# Designing an antibody Fv against a PIN domain protein

The target is a PIN domain-containing protein from Gammaproteobacteria. Its binding site is a mostly helical surface on which acidic side chains lie beside hydrophobic ones.

Target sequence: MQQLLVSDANIVIDLEAGNLLELFFKLPYQFITPDILFEEELKAQHTHLLKLGLVLYTLNEESMIYAFELKQKNDPTSLNDLFCLSLARQERCSLLTGDRALRKVAGVEAVQTNGTIWILE

Starting Fv: VH: EVKLVESGGGLVQPGGSLKLSCAASGIDLDEYVMSWVRQTPEKRLEWVAYITSYNDETYYPDTVKGRFTISRDNAKNSLYLQMSSLRSEDTAMYYCARVLLSVKSLFVMDVWGAGTTVTVSS VL: DIQMTQSPSSLSASLGGKVTITCKASQDIFNVLAWYQHKPGKGPRLLIQYAGELQPDIPSRFTGSGSGRDYSFSISNLEPEDIAIYYCLQGLRGGTFGGGTQLEIK

In silico complex, binder last:
């Protein structure tokens, strides 16, 4: 099953507001996200995503260093976004994002991206 | 008030096994990354295991991988360290600790127990 | 693996004095560094995180600083209760402690 990395709490918020969360998690993908992003952005109000099938992954030491190094080069991009990019690189999976700035950084780092609208089509 | 209490330490022969326990109060353990850290007789501190929140993925350094197993029982709000094939270099004070996982702190332990002593001696 | 070199391994200082302990990482650790105090019969106590951020209820005479690979920790106005072993920790995944510094007060 192809892995797709959920990089943004807003994807979840928009899908929930549209009553699309269950359909999203029925798609033939494994949706993953960094445990750090979950703790920072999702745990307080979205723990139910784990029951729906969201899988938490942990960045290894090399991947954390890589994200911090990217932060030095790409100061406007948030560290949470760069943790997501780094995890996608670590797991060799596609990064699901609508953020043009993050897509540009991912392109420079040779990490594949897909938009949120793309996956719902 | 968050409190962690370790137990199960003792004297064991090389090659033997021992199971350590850590009882928690004031928090639900399944919500946190938890760890075991040991202090050797030479006063070095060494990380020996982590278990992630919710999905219970486990991580070990090469020095103990394959010999130690971290686990937790959410119903008892307890963390465990199963140790096997023990060696004299495993002699240490073993601490249970909560990992403060955030963008700012990453893997920094903010709450520790008082420890339980393991002695591996022939 | 990131190596942490802590120095000195021991030091002795007078009451009311100031001491400084250093930790050097084998590579940049991006200020993800903590300082611990450890006394016999107790678990380690977190004093400082993120290189310089003091934990609640820790006296301001404890300070941390540094960046990149080079970090330092100081205690001013030394008190008898400060007798302990002090450790740095890099908090990146797989964490590494420094070798520790035994503080004596004479």
């Amino acid at each position: 099953m192809q892995q797709l990395l959920v990089s943004d709490a807003n994807i979840v918020i928009d899908l929930e507001a549209g009553n699309l969360l269950e359909l999203f998690f029925k798609l033939p993908y494994q949706f993953i996200t960094p445990d750090i992003l979950f703790e920072e952005e999702l745990k307080a109000q979205h723990t139910h995503l784990l029951k729906l099938g969201l899988v938490l992954y942990t960045l290894n030491e090399e991947s954390m260093i890589y994200a911090f190094e990217l932060k030095q080069k790409n100061d406007p991009t948030s560290l949470n976004d760069l943790f997501c990019l780094s995890l996608a690189r670590q797991e060799r999976c596609s990064l699901l994002t609508g953020d043009r700035a993050l897509r540009k950084v991912a392109g420079v780092e040779a990490v594949q991206t897909n938009g949120t609208i793309w996956i719902l089509e | 008030e968050v409190k962690l209490v370790e137990s199960g330490g003792g004297l064991v022969q090389p090659g033997g096994s021992l199971k350590l326990s850590c009882a928690a109060s004031g928090i639900d353990l399944d919500e946190y990354v938890m760890s075991w850290v040991r202090q050797t007789p030479e006063k070095r501190l060494e990380w020996v295991a982590y278990i992630t929140s919710y999905n219970d993925e486990t991580y070990y350094p090469d020095t103990v991988k394959g010999r130690f197993t971290i686990s937790r029982d959410n119903a008892k709000n307890s963390l465990y360290l199963q140790m096997s094939s023990l060696r004299s270099e495993d002699t240490a004070m073993y601490y249970c600790a909560r990992v403060l996982l955030s963008v700012k702190s990453l893997f920094v332990m903010d709450v520790w127990g008082a420890g339980t002593t393991v002695t591996v001696s022939s | 693996d990131i190596q942490m070199t802590q120095s000195p391994s021991s030091l002795s200082a007078s009451l009311g004095g100031k001491v400084t302990i250093t930790c050097k990482a084998s590579q940049d650790i991006f200020n993800v560094l903590a300082w611990y105090q450890h006394k016999p019969g107790k678990g380690p106590r977190l004093l400082i995180q993120y290189a310089g951020e003091l934990q609640p209820d820790i006296p301001s005479r404890f300070t941390g600083s540094g960046s990149g690979r080079d970090y330092s920790f100081s205690i001013s106005n030394l008190e008898p209760e400060d007798i302990a072993i002090y450790y740095c920790l890099q908090g990146l995944r797989g964490g590494t402690f420094g070798g520790g510094t035994q503080l004596e007060i004479k």

Binder residues carry the prefix HC (heavy chain) or LC (light chain), and residues without a prefix belong to the target. Numbering is sequential along each chain. All structures and binding outcomes are computed, and none has been tested by experiment.

In the starting model, CDR-H3 lies against D35, I36, E39 and E40 and reaches a hydrophobic patch formed by M64, F68, L79 and F83. CDR-H1 meets K43, CDR-H2 meets F38, L50 and L56, and the light chain follows the helix from E61 to Q72. Each variant is made from the best design so far and compared with it.

Variant 1. HC S53K leaves the predicted hold on the target far looser. HC S53, in CDR-H2, only grazes L56, and the lysine variant cannot be placed on the target with confidence. A long, charged side chain may not fit here, but there are no reliable contacts to confirm this. The serine stays.

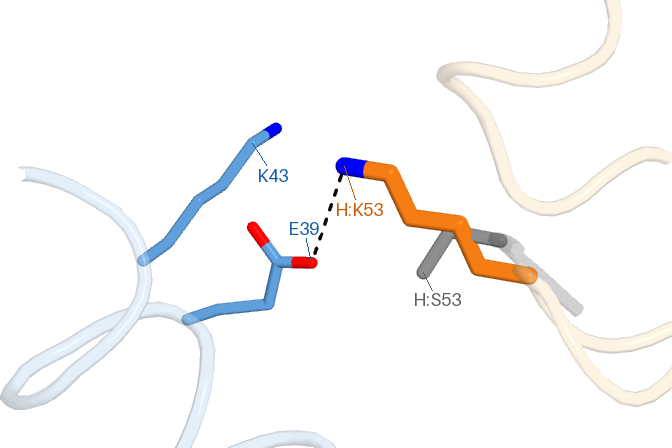
HC S53K near target E39 and K43, with the old side chain in gray, the new one in orange and target residues in blue. These views use one predicted model apiece and draw its polar contacts as dashes; the description keeps to bonds found in a majority of the models.

Variant 2. The computed effect of HC V33Y is favorable for binding. The valine, in CDR-H1, makes no lasting contact, whereas the tyrosine rests against D35 and hydrogen-bonds to D35 and T58. The ring probably spans a gap and delivers its hydroxyl to these polar partners. HC V103 also gains contact with I36, while LC R93 loses N60. This becomes the best design so far.

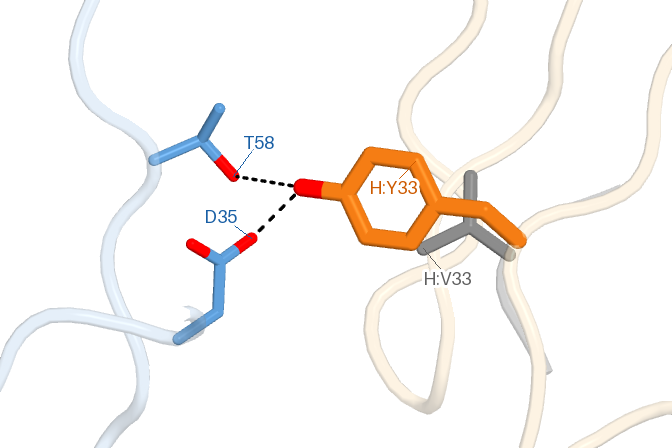
HC V33Y with target D35 and T58.

Variant 3. There is reason to expect that LC R93M makes binding neither stronger nor weaker. Arginine and methionine both lie against E61 from CDR-L3, which suggests that a long, flexible side chain suffices in this design even without a charge. The replacement is not kept.

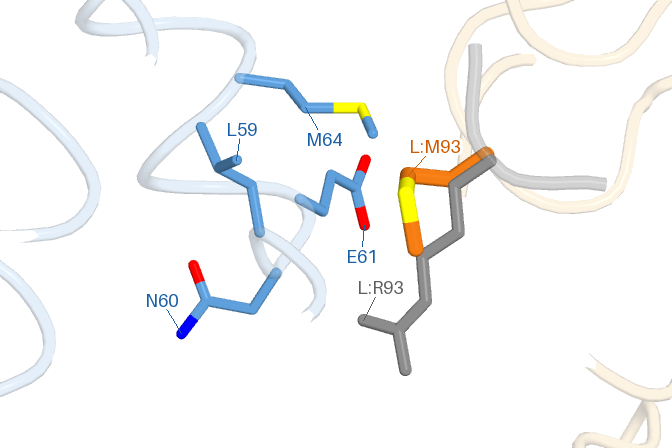
LC R93M with target L59, N60, E61 and M64.

Variant 4. HC L101V with HC L106M makes for an essentially unchanged binder in the prediction. Within CDR-H3, the shorter HC V101 keeps I36 but loses D35, while HC M106 adds M64 to the leucine's contacts with F68 and F83. Either both conservative replacements are tolerated or their effects cancel. Both leucines stay.

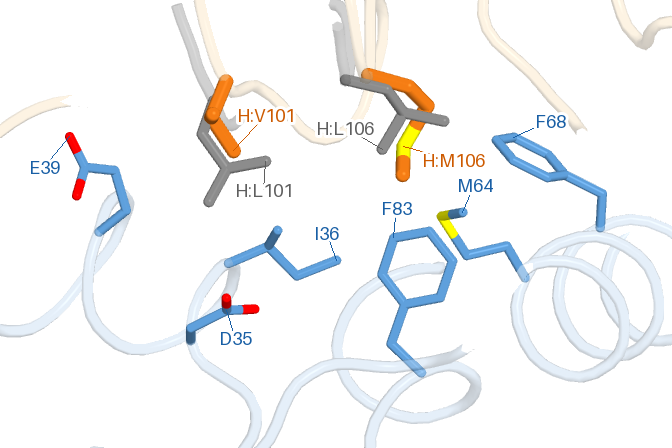
HC L101V and HC L106M with target D35, I36, E39, M64, F68 and F83.

Variant 5. HC L101F with LC F30P appears to impair modeled binding. HC F101 touches D35 and I36, as the leucine does. In CDR-L1, however, LC F30 covers F68, E69 and Q72, and proline reaches only F68. Reduced coverage of the helix is a plausible cause, although the two replacements are not tested separately. Neither is kept.

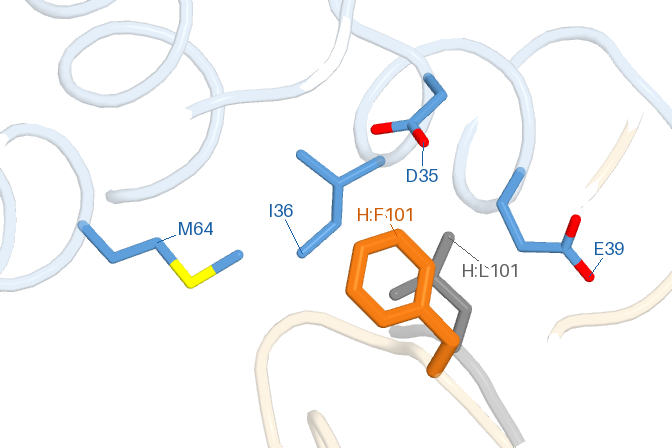
HC L101F with target D35, I36, E39 and M64.

Variant 6. According to the prediction, HC V108R with LC G91T makes the binder far better at holding the target. Neither position has a steady target contact before or after. The gains lie elsewhere in CDR-H3: HC L101 forms a backbone hydrogen bond to E39, HC V103 meets N80, and HC L106 meets M64. The pair may help to seat this loop, and added positive charge may suit the acidic site, but neither replacement can be credited alone. Both are carried forward.

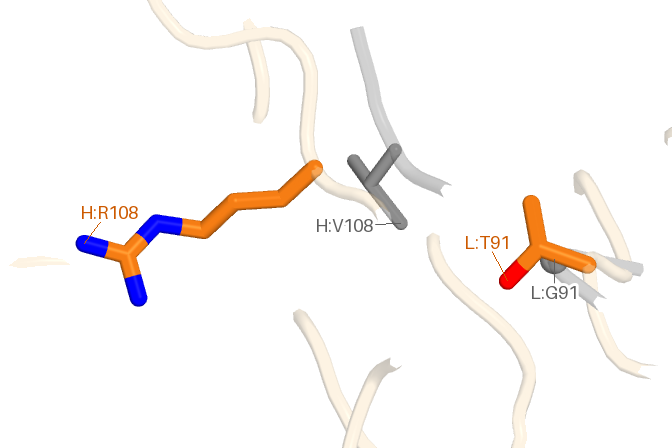
HC V108R and LC G91T, with no target residue near enough to be drawn.

Variant 7. HC L101F with HC S102T loosens the predicted hold on the target. HC L101 lies against D35, I36 and E39, with its backbone bonded to E39. Phenylalanine keeps only I36 of these and touches M64 instead. HC T102 settles against E39 and E40, where serine only brushes I36 and E40, and HC E31 gains packing with K43. The bulky ring may suit this spot less well than leucine, though the threonine could contribute. Both are discarded.

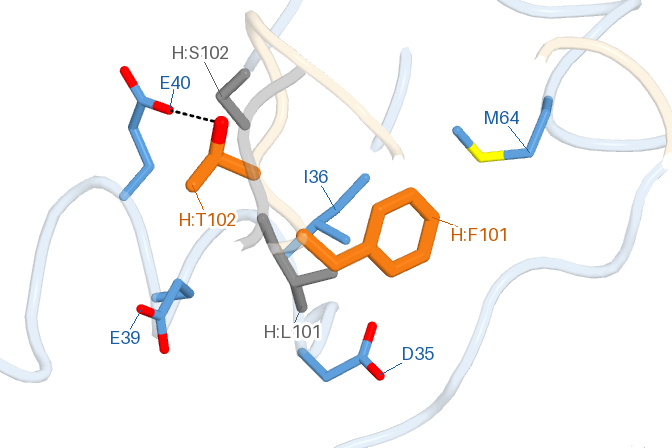
HC L101F and HC S102T with target D35, I36, E39, E40 and M64.

Variant 8. The computed effect of HC Y33S is strongly unfavorable for binding. Serine loses both the hydrogen bond and the packing with D35. HC L101 also leaves D35, HC Y54 leaves L50, and HC N55 loses its bond to the L56 backbone. New contacts of HC Y54 with D35 and LC Y50 with L79 do not compensate. A hydroxyl seems to be of little use without the ring that positions it, and the tyrosine stays.

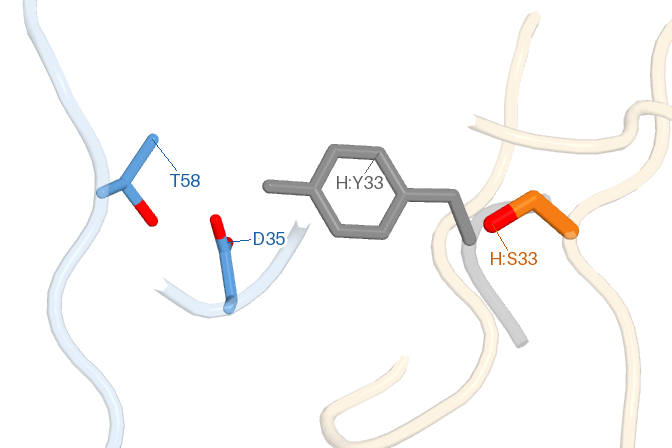
HC Y33S with target D35 and T58.

Variant 9. HC E31T with LC F30Y is expected to leave binding about as strong as before. HC E31 bonds to K43 through its backbone, and threonine does the same. LC Y30 retains F68 and Q72 while losing E69, so a second kind of aromatic ring seems acceptable on this helix. Neither replacement is adopted.

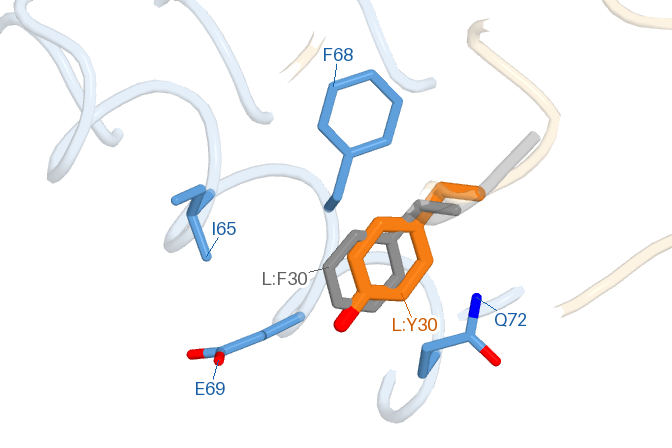
LC F30Y with target I65, F68, E69 and Q72.

Variant 10. HC Y54H makes for a worse binder in the prediction. The tyrosine, in CDR-H2, rests on L50 and L56. Histidine gives up L50, lies against D35, L56 and T58, and hydrogen-bonds to T58 and the L56 backbone, while HC N55 loses its own bond to that backbone. New polar contacts apparently do not make up for a larger ring covering the leucines. The tyrosine is retained.

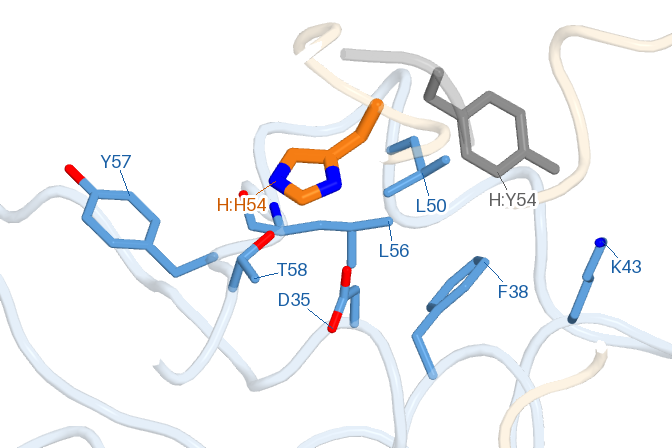
HC Y54H with target residues including D35, F38, L50, L56 and T58.

Variant 11. HC Y33F with LC V32P appears to impair modeled binding severely. Phenylalanine lacks the hydroxyl that bonds to D35 and makes no lasting contact. HC L101 loses its D35 contact and E39 bond, and HC N55 loses its L56 bond. LC P32 still touches F68, as the valine does. The contacts point to the missing hydroxyl, although proline could also strain CDR-L1. Neither replacement is kept.

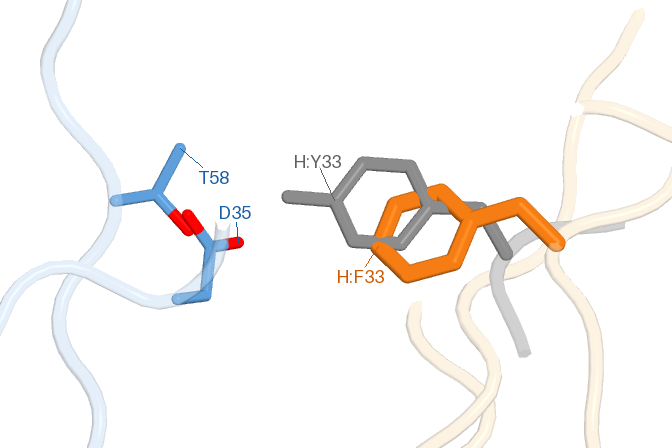
HC Y33F with target D35 and T58.

Variant 12. According to the prediction, HC L29I, HC D30E and HC E57K together make the binder no better or worse at holding the target. The two CDR-H1 positions have no steady contact in either form, and the charge reversal in CDR-H2 removes only a glancing contact with T58. These positions seem peripheral, and the best design so far is unchanged.

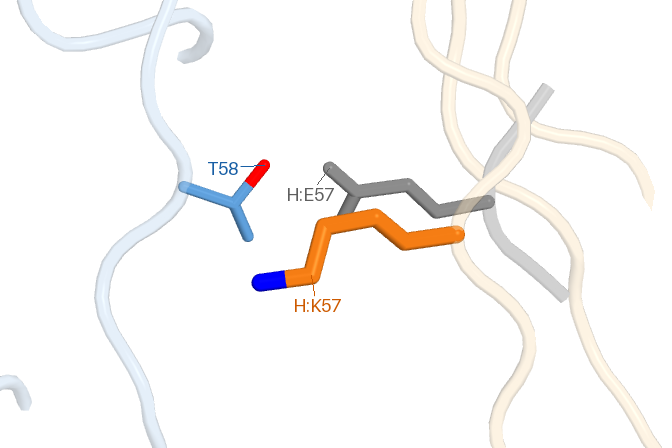
HC E57K with target T58.

Variant 13. HC Y54R, HC N55H and LC R93K leave the predicted hold looser. HC R54 merely skims F38 and L50, where tyrosine rests on L50 and L56, and HC H55 loses the bond to the L56 backbone. LC K93 still touches E61 but lacks the salt bridge that arginine makes in the best design so far. The HC L101 bond to E39 also disappears. Any of these losses could contribute, and all three replacements are dropped.

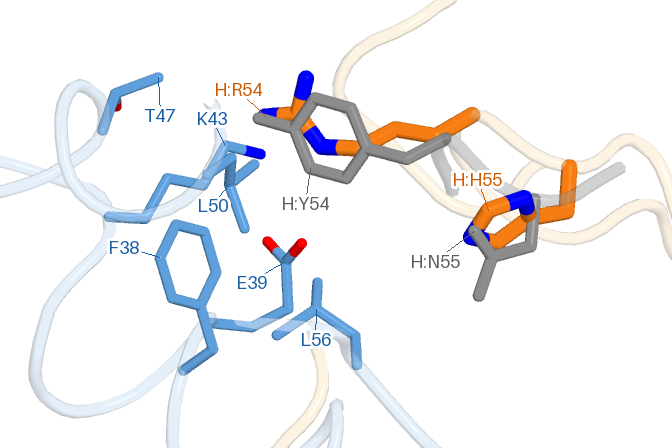
HC Y54R and HC N55H with target residues including F38, L50 and L56.

Variant 14. The computed effect of HC N55T, HC V99T and HC F107R together is favorable for binding. The contacts do not explain it. HC T55 trades the backbone bond with L56 for a faint touch, HC T99 loses a marginal contact with E39, and HC V103 leaves I36. HC R107 just reaches M64, where the phenylalanine has no steady contact. Another arginine near an acidic surface may help, but its effect is not isolated. All three are carried forward.

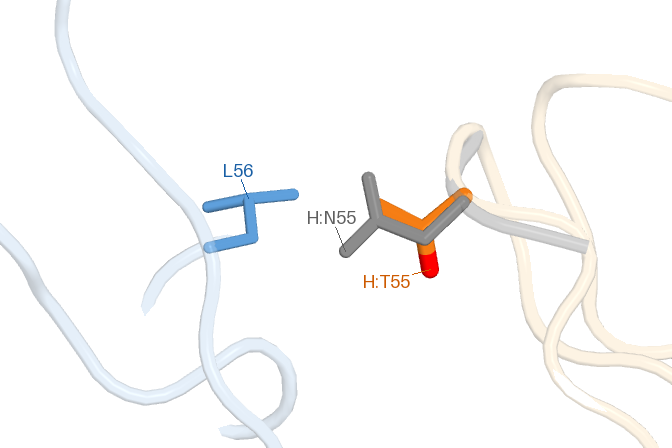
HC N55T with target L56.

Variant 15. There is reason to expect that HC L29I alone neither strengthens nor weakens binding. Neither isomer makes a lasting target contact, and the exchange preserves size and hydrophobicity. The result agrees with variant 12, and the leucine stays.

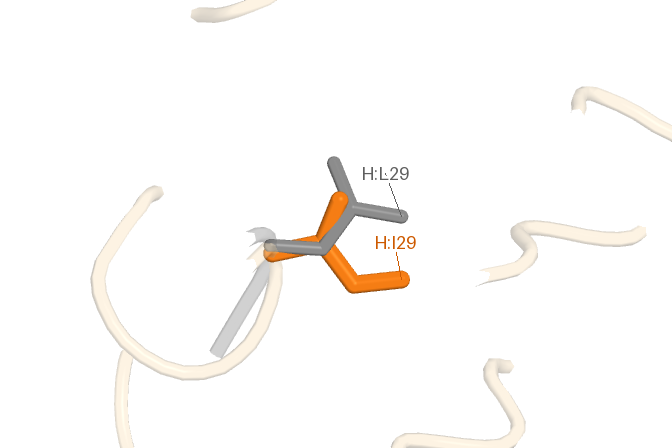
HC L29I, with no target residue near enough to be drawn.

Variant 16. HC L101F, HC V103Y and LC R93M make for a far worse binder in the prediction. HC F101 loses E39, including the backbone bond. HC Y103 keeps E40, L79 and F83 but loses N80, and LC M93 gains I65 but cannot form the E61 salt bridge. Elsewhere, HC Y33 loses its packing with D35 and HC L106 leaves F83, although HC E57 gains a bond to T58. Two larger rings may crowd CDR-H3, with the lost charge pair possibly adding to the cost. None is kept.

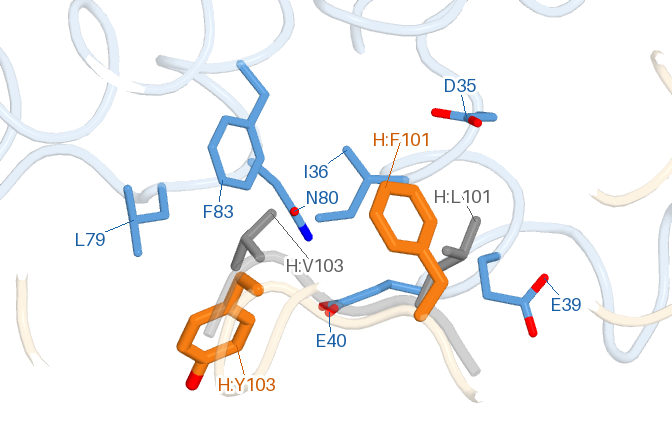
HC L101F and HC V103Y with target D35, I36, E39, E40, L79, N80 and F83.

Variant 17. HC Y32Q, LC D28N and LC F30V appear to impair modeled binding greatly. HC Q32 grazes K43 as the tyrosine does, and LC N28 loses only a faint contact with Q72. LC F30 covers I65, F68, E69 and Q72, of which valine reaches only F68. The backbone bonds from HC L101 to E39 and LC G94 to E61 are lost, as is HC Y33 packing with D35, while HC S102 gains a bond to E40 and HC V103 regains I36. Removal of the LC F30 ring is a likely contributor, as in variant 5. The replacements are discarded.

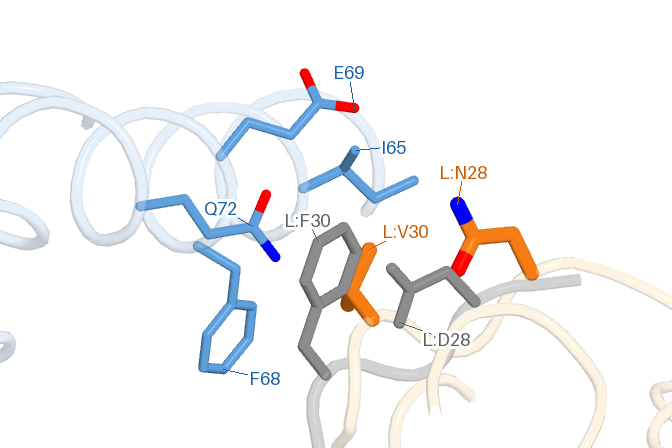
LC F30V and LC D28N with target I65, F68, E69 and Q72.

The best design overall is variant 14, which carries HC V33Y, HC N55T, HC V99T, HC F107R, HC V108R and LC G91T. It is predicted to bind far better than the starting Fv, and its interface is modeled with confidence.

Final Fv: VH: EVKLVESGGGLVQPGGSLKLSCAASGIDLDEYYMSWVRQTPEKRLEWVAYITSYTDETYYPDTVKGRFTISRDNAKNSLYLQMSSLRSEDTAMYYCARTLLSVKSLRRMDVWGAGTTVTVSS VL: DIQMTQSPSSLSASLGGKVTITCKASQDIFNVLAWYQHKPGKGPRLLIQYAGELQPDIPSRFTGSGSGRDYSFSISNLEPEDIAIYYCLQTLRGGTFGGGTQLEIK

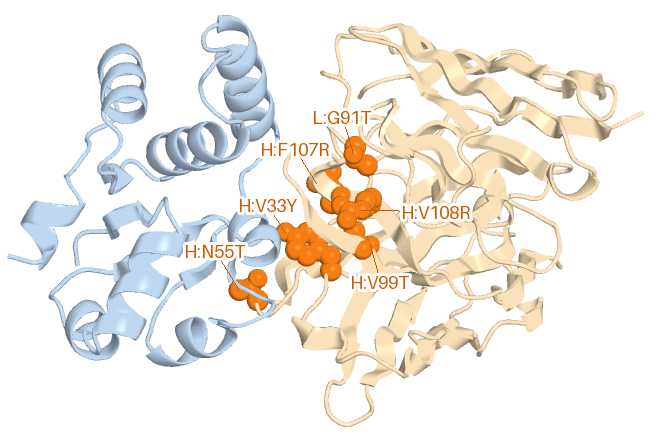
The final complex, with the target in pale blue, the binder in pale orange and side chains that differ from the start as orange spheres.

The predictions favor a binder that offers hydrogen bonds to the target's acidic residues while covering the hydrophobic surface beside them. The clearest preference is for tyrosine at HC 33, whose ring and hydroxyl together engage D35. In CDR-H3, aliphatic side chains of moderate size are favored: HC L101 and HC V103 make backbone bonds to E39 and E40 and, with HC L106, cover I36, M64, F68, L79 and F83. Large aromatic rings suit HC 54, over F38, L50 and L56, and LC 30, along the helix around F68. LC R93 pairs with E61, although methionine is tolerated there in an earlier design. The combinations that bring arginine to HC 107 and HC 108 are also favored, despite making little direct contact.

The predictions argue against lysine at HC 53, loss of the tyrosine at HC 33 or HC 54, and, on the evidence of combined replacements only, small side chains at LC 30 or aromatic bulk at HC 101 and HC 103.